Student: What is the target, and where does the binder sit?

Tutor: It is a class I SAM-dependent methyltransferase from Cyanophyceae, or possibly one domain of it. The site is an exposed strand with neighbouring helices and loops. All structures and outcomes here are model predictions, so experiments might show different effects on binding.

Student: The target sequence is: MALAKAIMKCFNYSGLFKYFVKLPRIQQLKILEINEAGSLTQYLSQNPYHTLASYPQVNLMCLPFPDQSYDLVVHSDTLEHIHDPIQALSESWRVLKPAGFCCFTVPIVVDRLTRTREGLVPSYHGESGSNKSDLLVHTEYGADAWKQIVQAGFEEARIYSLEYPAAQALVGVKSTN

The starting binder is: SRRDRRFRVSIEQLPPDDPNAPPPSPAIQARNERFLSAVVASVLDDDGDPEGRARIEETARSFRREVEKGGADQITITV

Modelled complex:
């Protein structure tokens, strides 16, 4: 899983995620997970300082957490549904401690650059359903998706690419200062 | 201005989860190469800069060679 590998890379570990979460140095991390990050929740919940925050109770563009309170922010296939993604990334940056990481995934269109869908025909993630407003795609991400991470204030954007099965994960690294 | 702000962008190819998995098809490999080249291009794109374009092309070729060797490689670009 590209997201699991991206998280482990942030902490210099190359094993299995199920063992990673049990490492003493990882057990001490304060971890914020937004909207259950797929299959990772069952492992992240083993961290004693894990917070799971879900829409609609939590708004990614205005997080109800103090500055510099988390080591790691994680979400999967969430940011493309946020109408102001740079504001959302800025809030993740704000709640991270110095040297903290925001690790996430969005669907990426290989042959395109990132665009907003403002003013376009509505598009819904993973097929339309009864919860259409929650499925609305505001942003189509492409090869330059990293730009929003830097624009939000992170000093580094990392792109991890898993060739098979094809998947990408993104990381924003908050400066040590 | 980009001169007033410093940041890093890095790209890393991850090894497959299953070491016994067959290699991806040529079409998948070509698509992955286009993606990685497009990422590099998006970092180095300074409109009308021939030297920047040459660096993009060399960086993409170098990264592709390392991926074809089966190594997980990282390219870091500091701006």
């Amino acid at each position: 899983m590209a997201l699991a590998k991206a998280i482990m890379k942030c902490f210099n570990y190359s094993g299995l995620f199920k063992y990673f979460v049990k490492l003493p140095r990882i057990q001490q991390l304060k971890i914020l997970e937004i909207n259950e990050a797929g299959s990772l929740t069952q492992y992240l919940s083993q961290n004693p300082y894990h917070t799971l925050a879900s829409y609609p109770q939590v708004n990614l563009m205005c997080l109800p957490f103090p500055d510099q309170s988390y080591d790691l922010v994680v979400h999967s296939d969430t940011l493309e549904h946020i109408h102001d993604p740079i504001q959302a990334l800025s809030e993740s940056w704000r709640v991270l401690k110095p040297a903290g990481f925001c690790c996430f995934t969005v669907p990426i269109v290989v042959d395109r650059l990132t665009r907003t869908r403002e003013g376009l025909v509505p598009s819904y993630h993973g097929e339309s359903g009864s919860n259409k407003s929650d499925l609305l795609v505001h942003t189509e991400y492409g090869a330059d998706a990293w730009k929003q991470i830097v624009q939000a204030g992170f000093e580094e954007a990392r792109i991890y690419s898993l060739e098979y099965p094809a998947a990408q994960a993104l990381v924003g690294v908050k400066s040590t200062n | 201005s980009r001169r007033d702000r410093r940041f890093r962008v890095s790209i890393e190819q991850l090894p497959p989860d299953d070491p016994n998995a067959p290699p991806p098809s040529p079409a998948i490999q070509a698509r992955n190469e286009r993606f990685l080249s497009a990422v590099v291009a998006s970092v180095l794109d300074d409109d009308g800069d021939p030297e920047g374009r040459a660096r993009i092309e060399e960086t993409a070729r170098s990264f592709r060679r390392e991926v074809e060797k089966g190594g997980a490689d990282q390219i870091t670009i500091t701006v």

How do they meet?

Tutor: The binder's first strand pairs with the target strand from Glu155 to Ser161, while its first helix covers target Ala143, Trp146 and Ile159. Each variant is compared with the baseline, the best design so far.

Student: What does p.Phe7Tyr/p.Arg31Glu/p.Asp73Phe do? In the binder, loop residue Phe7 touches target Trp146 and Val150, helix residue Arg31 touches target Val110, and second-strand Asp73 has no stable contact.

Tutor: Predicted binding is much stronger, and this becomes the baseline. Tyr7 keeps only Trp146, Glu31 still meets Val110, and Phe73 lies against target Ser161, hydrogen-bonding backbone to backbone. The binder shifts, and its Arg5 and Arg8 lose hydrogen bonds to the target backbone. Engaging the second strand may help, but no single mutation can take the credit.

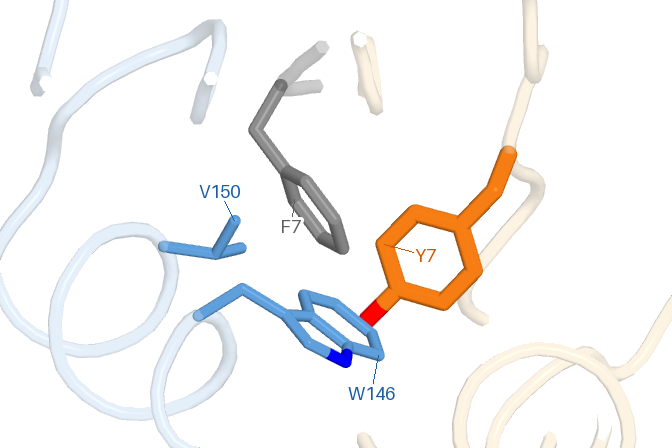
Binder p.Phe7Tyr near target Trp146 and Val150, with the old side chain overlaid in gray, the new one in orange and target residues in blue. These views use one predicted model apiece and draw its polar contacts as dashes; the text counts only contacts that most of the models share.

Student: And p.Pro16Ser, at a binder loop position with no lasting target contact?

Tutor: It ranks about the same, so the baseline stays. Serine finds no partner either, which probably explains the indifference.

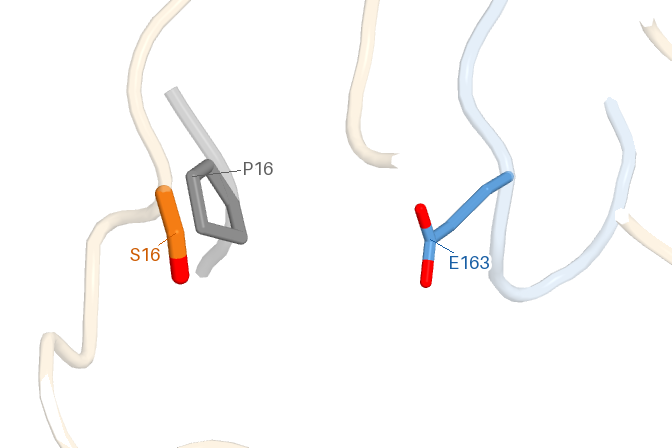
Binder p.Pro16Ser, shown with target Glu163.

Student: Val39, in the binder's first helix, rests against target Ala143 and Ile159. What happens with p.Val39Lys?

Tutor: Predicted binding is far weaker. Lysine keeps Ile159 and hydrogen-bonds to target Ser161, but leaves Ala143, while binder Phe35 loses both Ala143 and Ile159. A long, charged side chain seems to disrupt this hydrophobic patch.

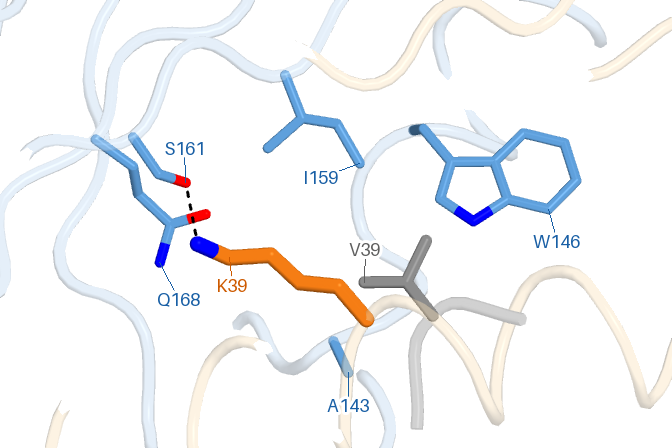
Binder p.Val39Lys among target Ala143, Ile159 and Ser161.

Student: On the same helix, Ser42 touches target Asp144 and hydrogen-bonds to Trp146. How does p.Ser42Phe fare?

Tutor: It ranks lower. The ring reaches target Leu113, Ala143 and Asp144, and the hydrogen bond disappears. A large, rigid aromatic group may fit poorly here.

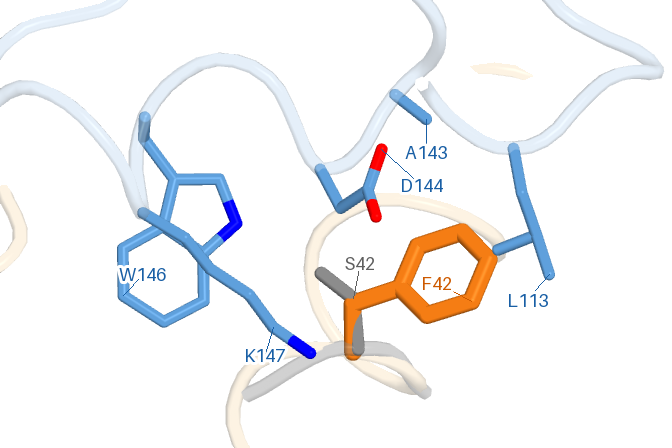
Binder p.Ser42Phe beside target Leu113, Ala143, Asp144 and Trp146.

Student: What about p.Gln13Glu? Binder Gln13, on the first strand, has no regular target partner.

Tutor: Predicted binding is stronger, and Glu13 joins the baseline. It has no steady partner either, while binder Arg34 loses its salt bridge to target Asp111 and binder Gln74 leaves target Arg158. The contacts do not explain the gain.

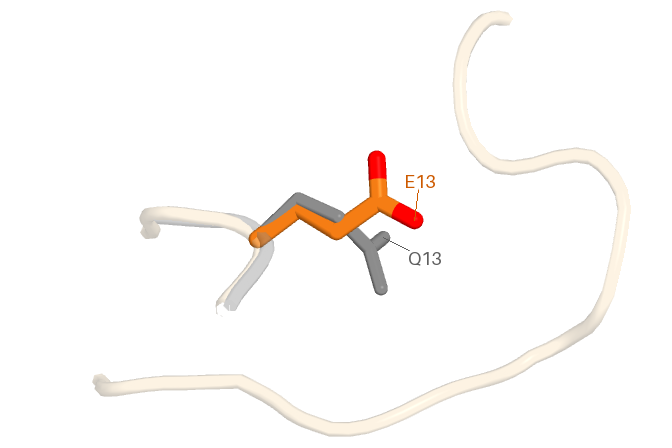
Binder p.Gln13Glu, with no target residue near enough to draw.

Student: Back at binder Ser42, next to target Asp144 and Trp146, what does p.Ser42Asn give?

Tutor: The ranking hardly moves, so serine stays. Asparagine keeps the Trp146 hydrogen bond and touches target Ala143, Asp144 and Trp146, as other helix contacts come and go. A modest polar side chain appears to be an even trade.

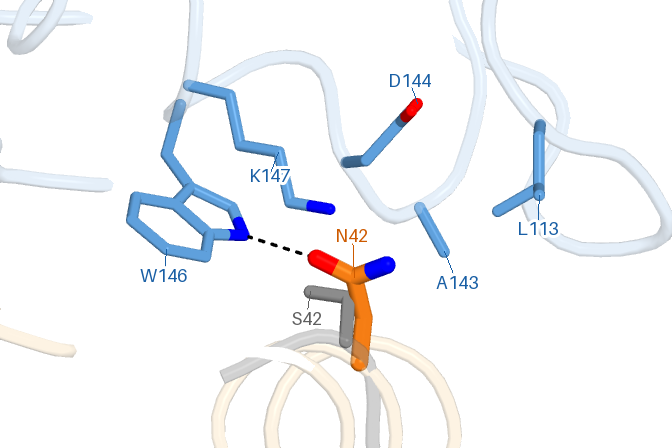
Binder p.Ser42Asn with target Ala143, Asp144 and Trp146.

Student: Gln74, on the binder's second strand, touches and hydrogen-bonds to target Tyr160. What follows from p.Gln74Val?

Tutor: Predicted binding is essentially unchanged, and Gln74 remains. Valine touches Tyr160 without the hydrogen bond, and binder Ala72 gains a backbone hydrogen bond to target Glu163. The lost bond may be dispensable or compensated.

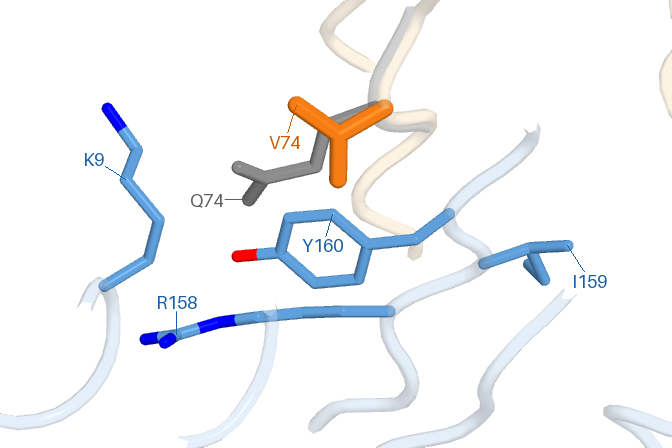
Binder p.Gln74Val near target Lys9, Arg158 and Tyr160.

Student: How about p.Lys69Arg? That binder loop lysine makes no persistent contact.

Tutor: This variant ranks higher and becomes the baseline. Arg69 forms a salt bridge with target Glu163, although binder Glu31 leaves target Val110 and Gln74 loses its hydrogen bond to target Tyr160. Arginine's longer reach and broad charged tip probably engage the carboxylate more readily.

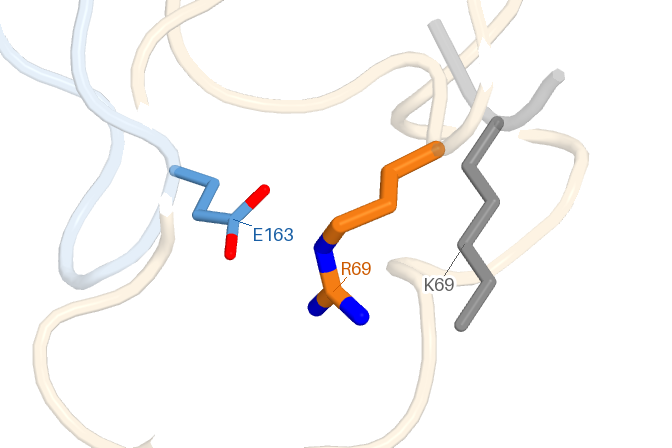
Binder p.Lys69Arg and target Glu163.

Student: Binder Ile77, on the second strand, leans on target Trp146 and pairs its backbone with Ala157. What does p.Ile77Arg do?

Tutor: It ranks far lower. Arg77 holds no stable contact, the binder shifts, and Phe73 loses its backbone pairing with target Ser161. Isoleucine likely anchors the strand against the tryptophan ring in a way that charged arginine does not.

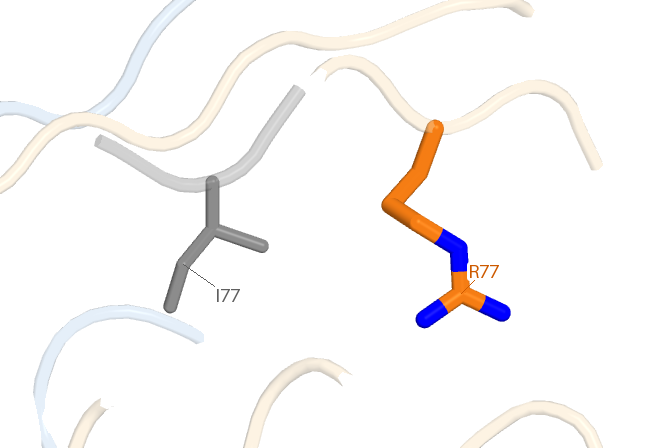
Binder p.Ile77Arg, with the old binder laid onto the new pose and no target residue near enough to draw.

Student: Consider p.Tyr7Leu/p.Pro24Gln/p.Arg69Ala, all in binder loops. Tyr7 touches target Trp146, Pro24 touches target Glu163, and Arg69 forms a salt bridge with that glutamate.

Tutor: Together they make predicted binding weaker. Leu7 retains Trp146, and Gln24 touches target Glu163 and Tyr164, hydrogen-bonding to the former's backbone. Ala69 loses the salt bridge. That loss is a plausible cause, given p.Lys69Arg, but this variant cannot separate the mutations.

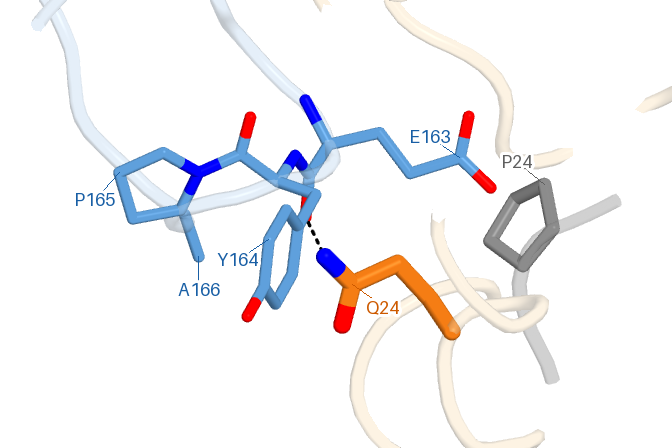
Binder p.Pro24Gln alongside target Glu163, Tyr164, Pro165 and Ala166.

Student: Glu12, on the binder's first strand, has a salt bridge to target Lys9. What of p.Glu12Asp?

Tutor: It ranks level with the baseline, which stays. The shorter aspartate has no consistent contact, suggesting that this bridge contributes little.

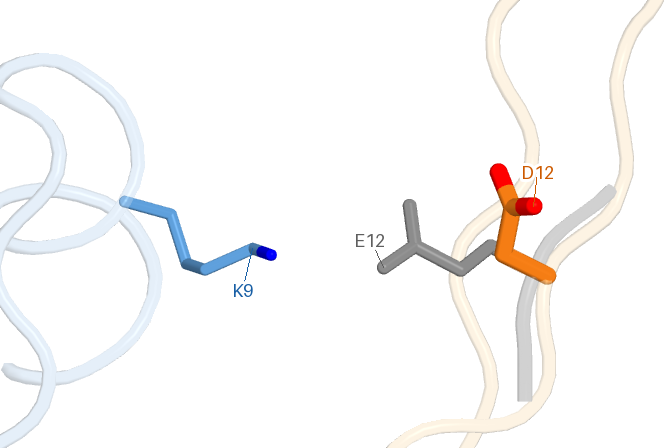
Binder p.Glu12Asp with target Lys9.

Student: Binder Phe73 lies against target Ser161 and pairs with its backbone. How does p.Phe73Arg compare?

Tutor: Predicted binding becomes much weaker. Arginine keeps the backbone bond and adds a salt bridge to target Glu163, but neither it nor binder Phe35 now packs against Ser161. The charge pair apparently cannot replace the ring's fit.

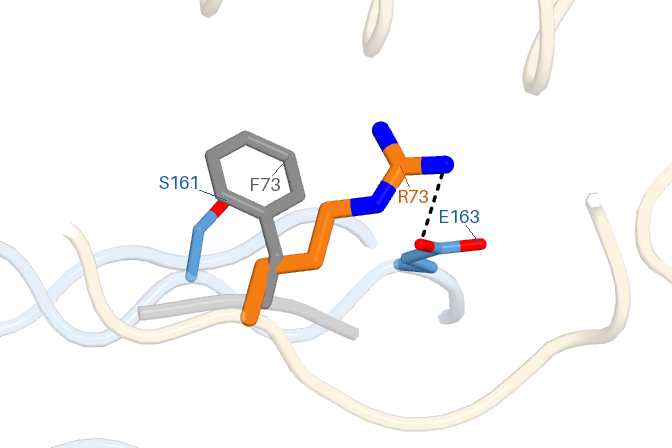
Binder p.Phe73Arg beside target Ser161 and Glu163.

Student: And p.Ser42Leu, replacing the binder serine that touches target Asp144 and bonds to Trp146?

Tutor: There is little change in rank, and serine is retained. Like phenylalanine, leucine meets target Leu113, Ala143 and Asp144 without the hydrogen bond. That bond therefore looks optional, and phenylalanine's penalty more likely reflects its size or shape.

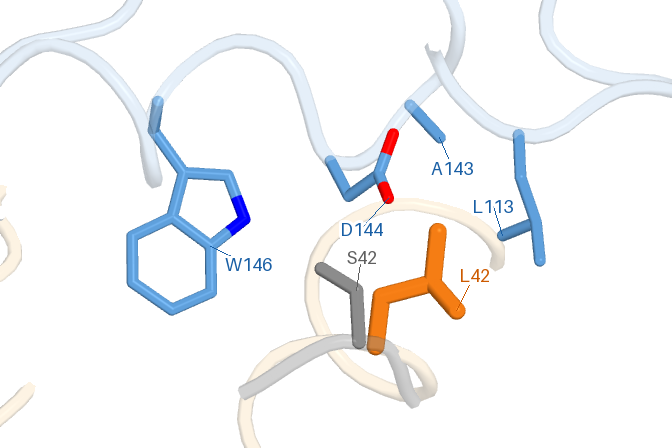
Binder p.Ser42Leu among target Leu113, Ala143, Asp144 and Trp146.

Student: What if the binder's ring against target Ser161 is replaced through p.Phe73Val?

Tutor: That ranks far below the baseline. Valine preserves the backbone bond but loses the packing against Ser161, and gains elsewhere do not compensate. Being hydrophobic seems insufficient without phenylalanine's reach or flat face.

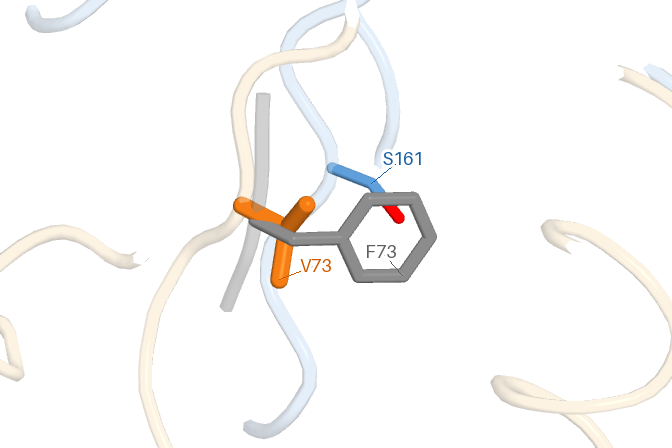
Binder p.Phe73Val next to target Ser161.

Student: In the current baseline, binder Gln74 touches target Tyr160 and hydrogen-bonds to Lys9. What does p.Gln74Val do here?

Tutor: Predicted binding is again about the same, so glutamine stays. Valine keeps Tyr160 and drops Lys9, while target Ile159 gains contact with binder Ile75 and loses Val39. A polar tip seems unnecessary at this position.

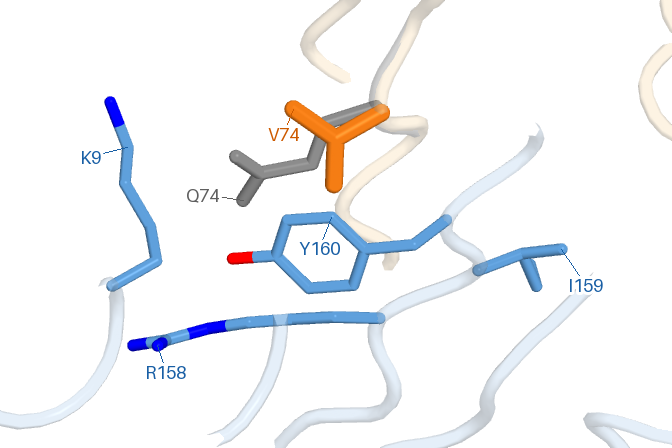
Binder p.Gln74Val with target Lys9, Ile159 and Tyr160.

Student: Binder Pro23 sits in a loop without a settled target contact. What about p.Pro23Val?

Tutor: The rank is similar, leaving the baseline in place. Valine also makes no lasting contact, so the position probably matters little to the interface.

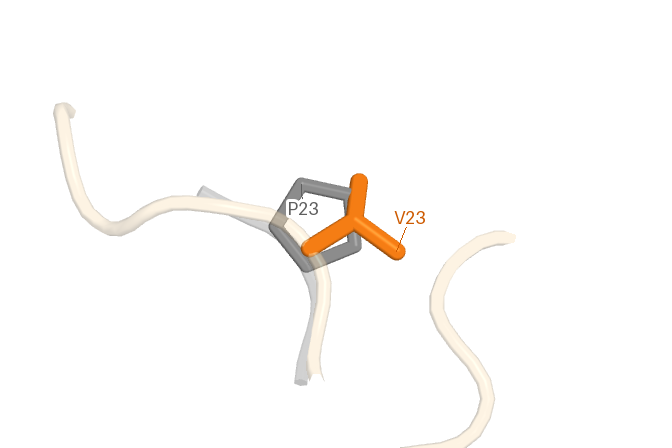
Binder p.Pro23Val, with no target residue within drawing distance.

Student: Its neighbour Pro24 touches target Glu163. How does p.Pro24Leu do?

Tutor: Predicted binding holds steady, and proline is kept. Leucine touches the same glutamate, so this contact does not appear to require proline's ring.

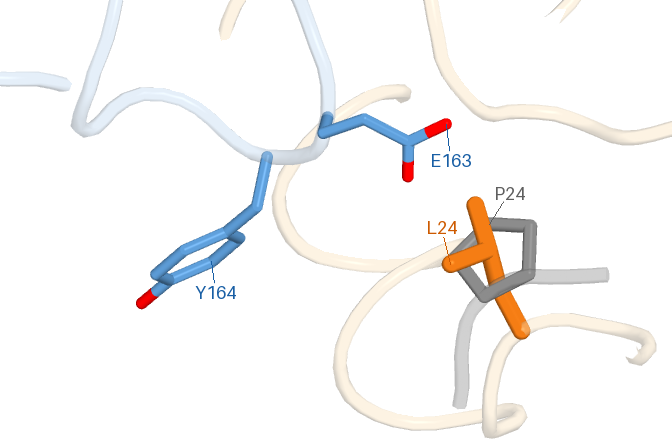
Binder p.Pro24Leu near target Glu163 and Tyr164.

Student: What happens with p.Val39Met/p.Phe73Gln/p.Thr78Ser? Binder Val39 touches target Ala143 and Ile159, Phe73 touches and pairs with target Ser161, and second-strand Thr78 hydrogen-bonds to target Glu156.

Tutor: The combination ranks much lower. Met39 keeps only Ile159, Gln73 keeps the backbone bond but rests on target Glu163, and Ser78 still bonds to Glu156. Binder Phe35 also loses Ser161. Removing Phe73 is a likely contributor, given its other replacements, though the individual effects are not isolated.

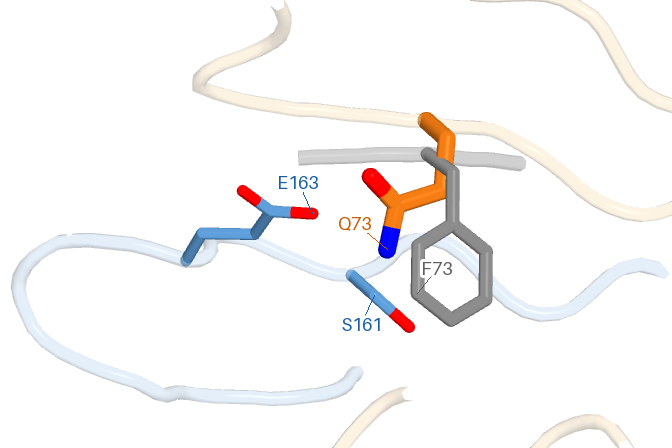
Binder p.Phe73Gln with target Ser161 and Glu163.

Student: Which design is best overall?

Tutor: The one carrying p.Phe7Tyr/p.Gln13Glu/p.Arg31Glu/p.Lys69Arg/p.Asp73Phe. It ranks far higher than the start, with a confidently predicted interface in which the binder's second strand takes over the pairing from the first.

Its sequence is: SRRDRRYRVSIEELPPDDPNAPPPSPAIQAENERFLSAVVASVLDDDGDPEGRARIEETARSFRREVERGGAFQITITV

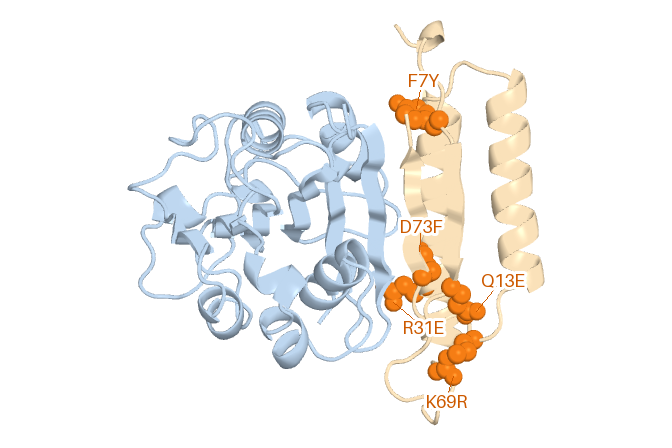
The whole final complex, with the target in pale blue, the binder in pale orange and side chains that differ from the start as orange spheres.

Student: So what does this target want from a binder?

Tutor: The predictions favor a strand paired along target Glu155 to Ser161, with aromatic Phe73 against Ser161 and hydrophobic Ile77 against Trp146. Beside it, the binder helix supplies nonpolar Phe35, Val39 and Val43 to the patch around target Ala143, Trp146 and Ile159. They also favor binder Arg69 opposite target Glu163, and Glu13 for reasons the contacts leave unclear.

Binder positions 12, 16, 23, 24 and 74 tolerate the single mutations tried, and position 42 accepts serine, asparagine or leucine. Avoid phenylalanine at 42, long positive side chains at 39 or 77, and trading away the ring at 73. In these models, an added hydrogen bond or salt bridge does not make up for disturbed packing at the centre of the interface.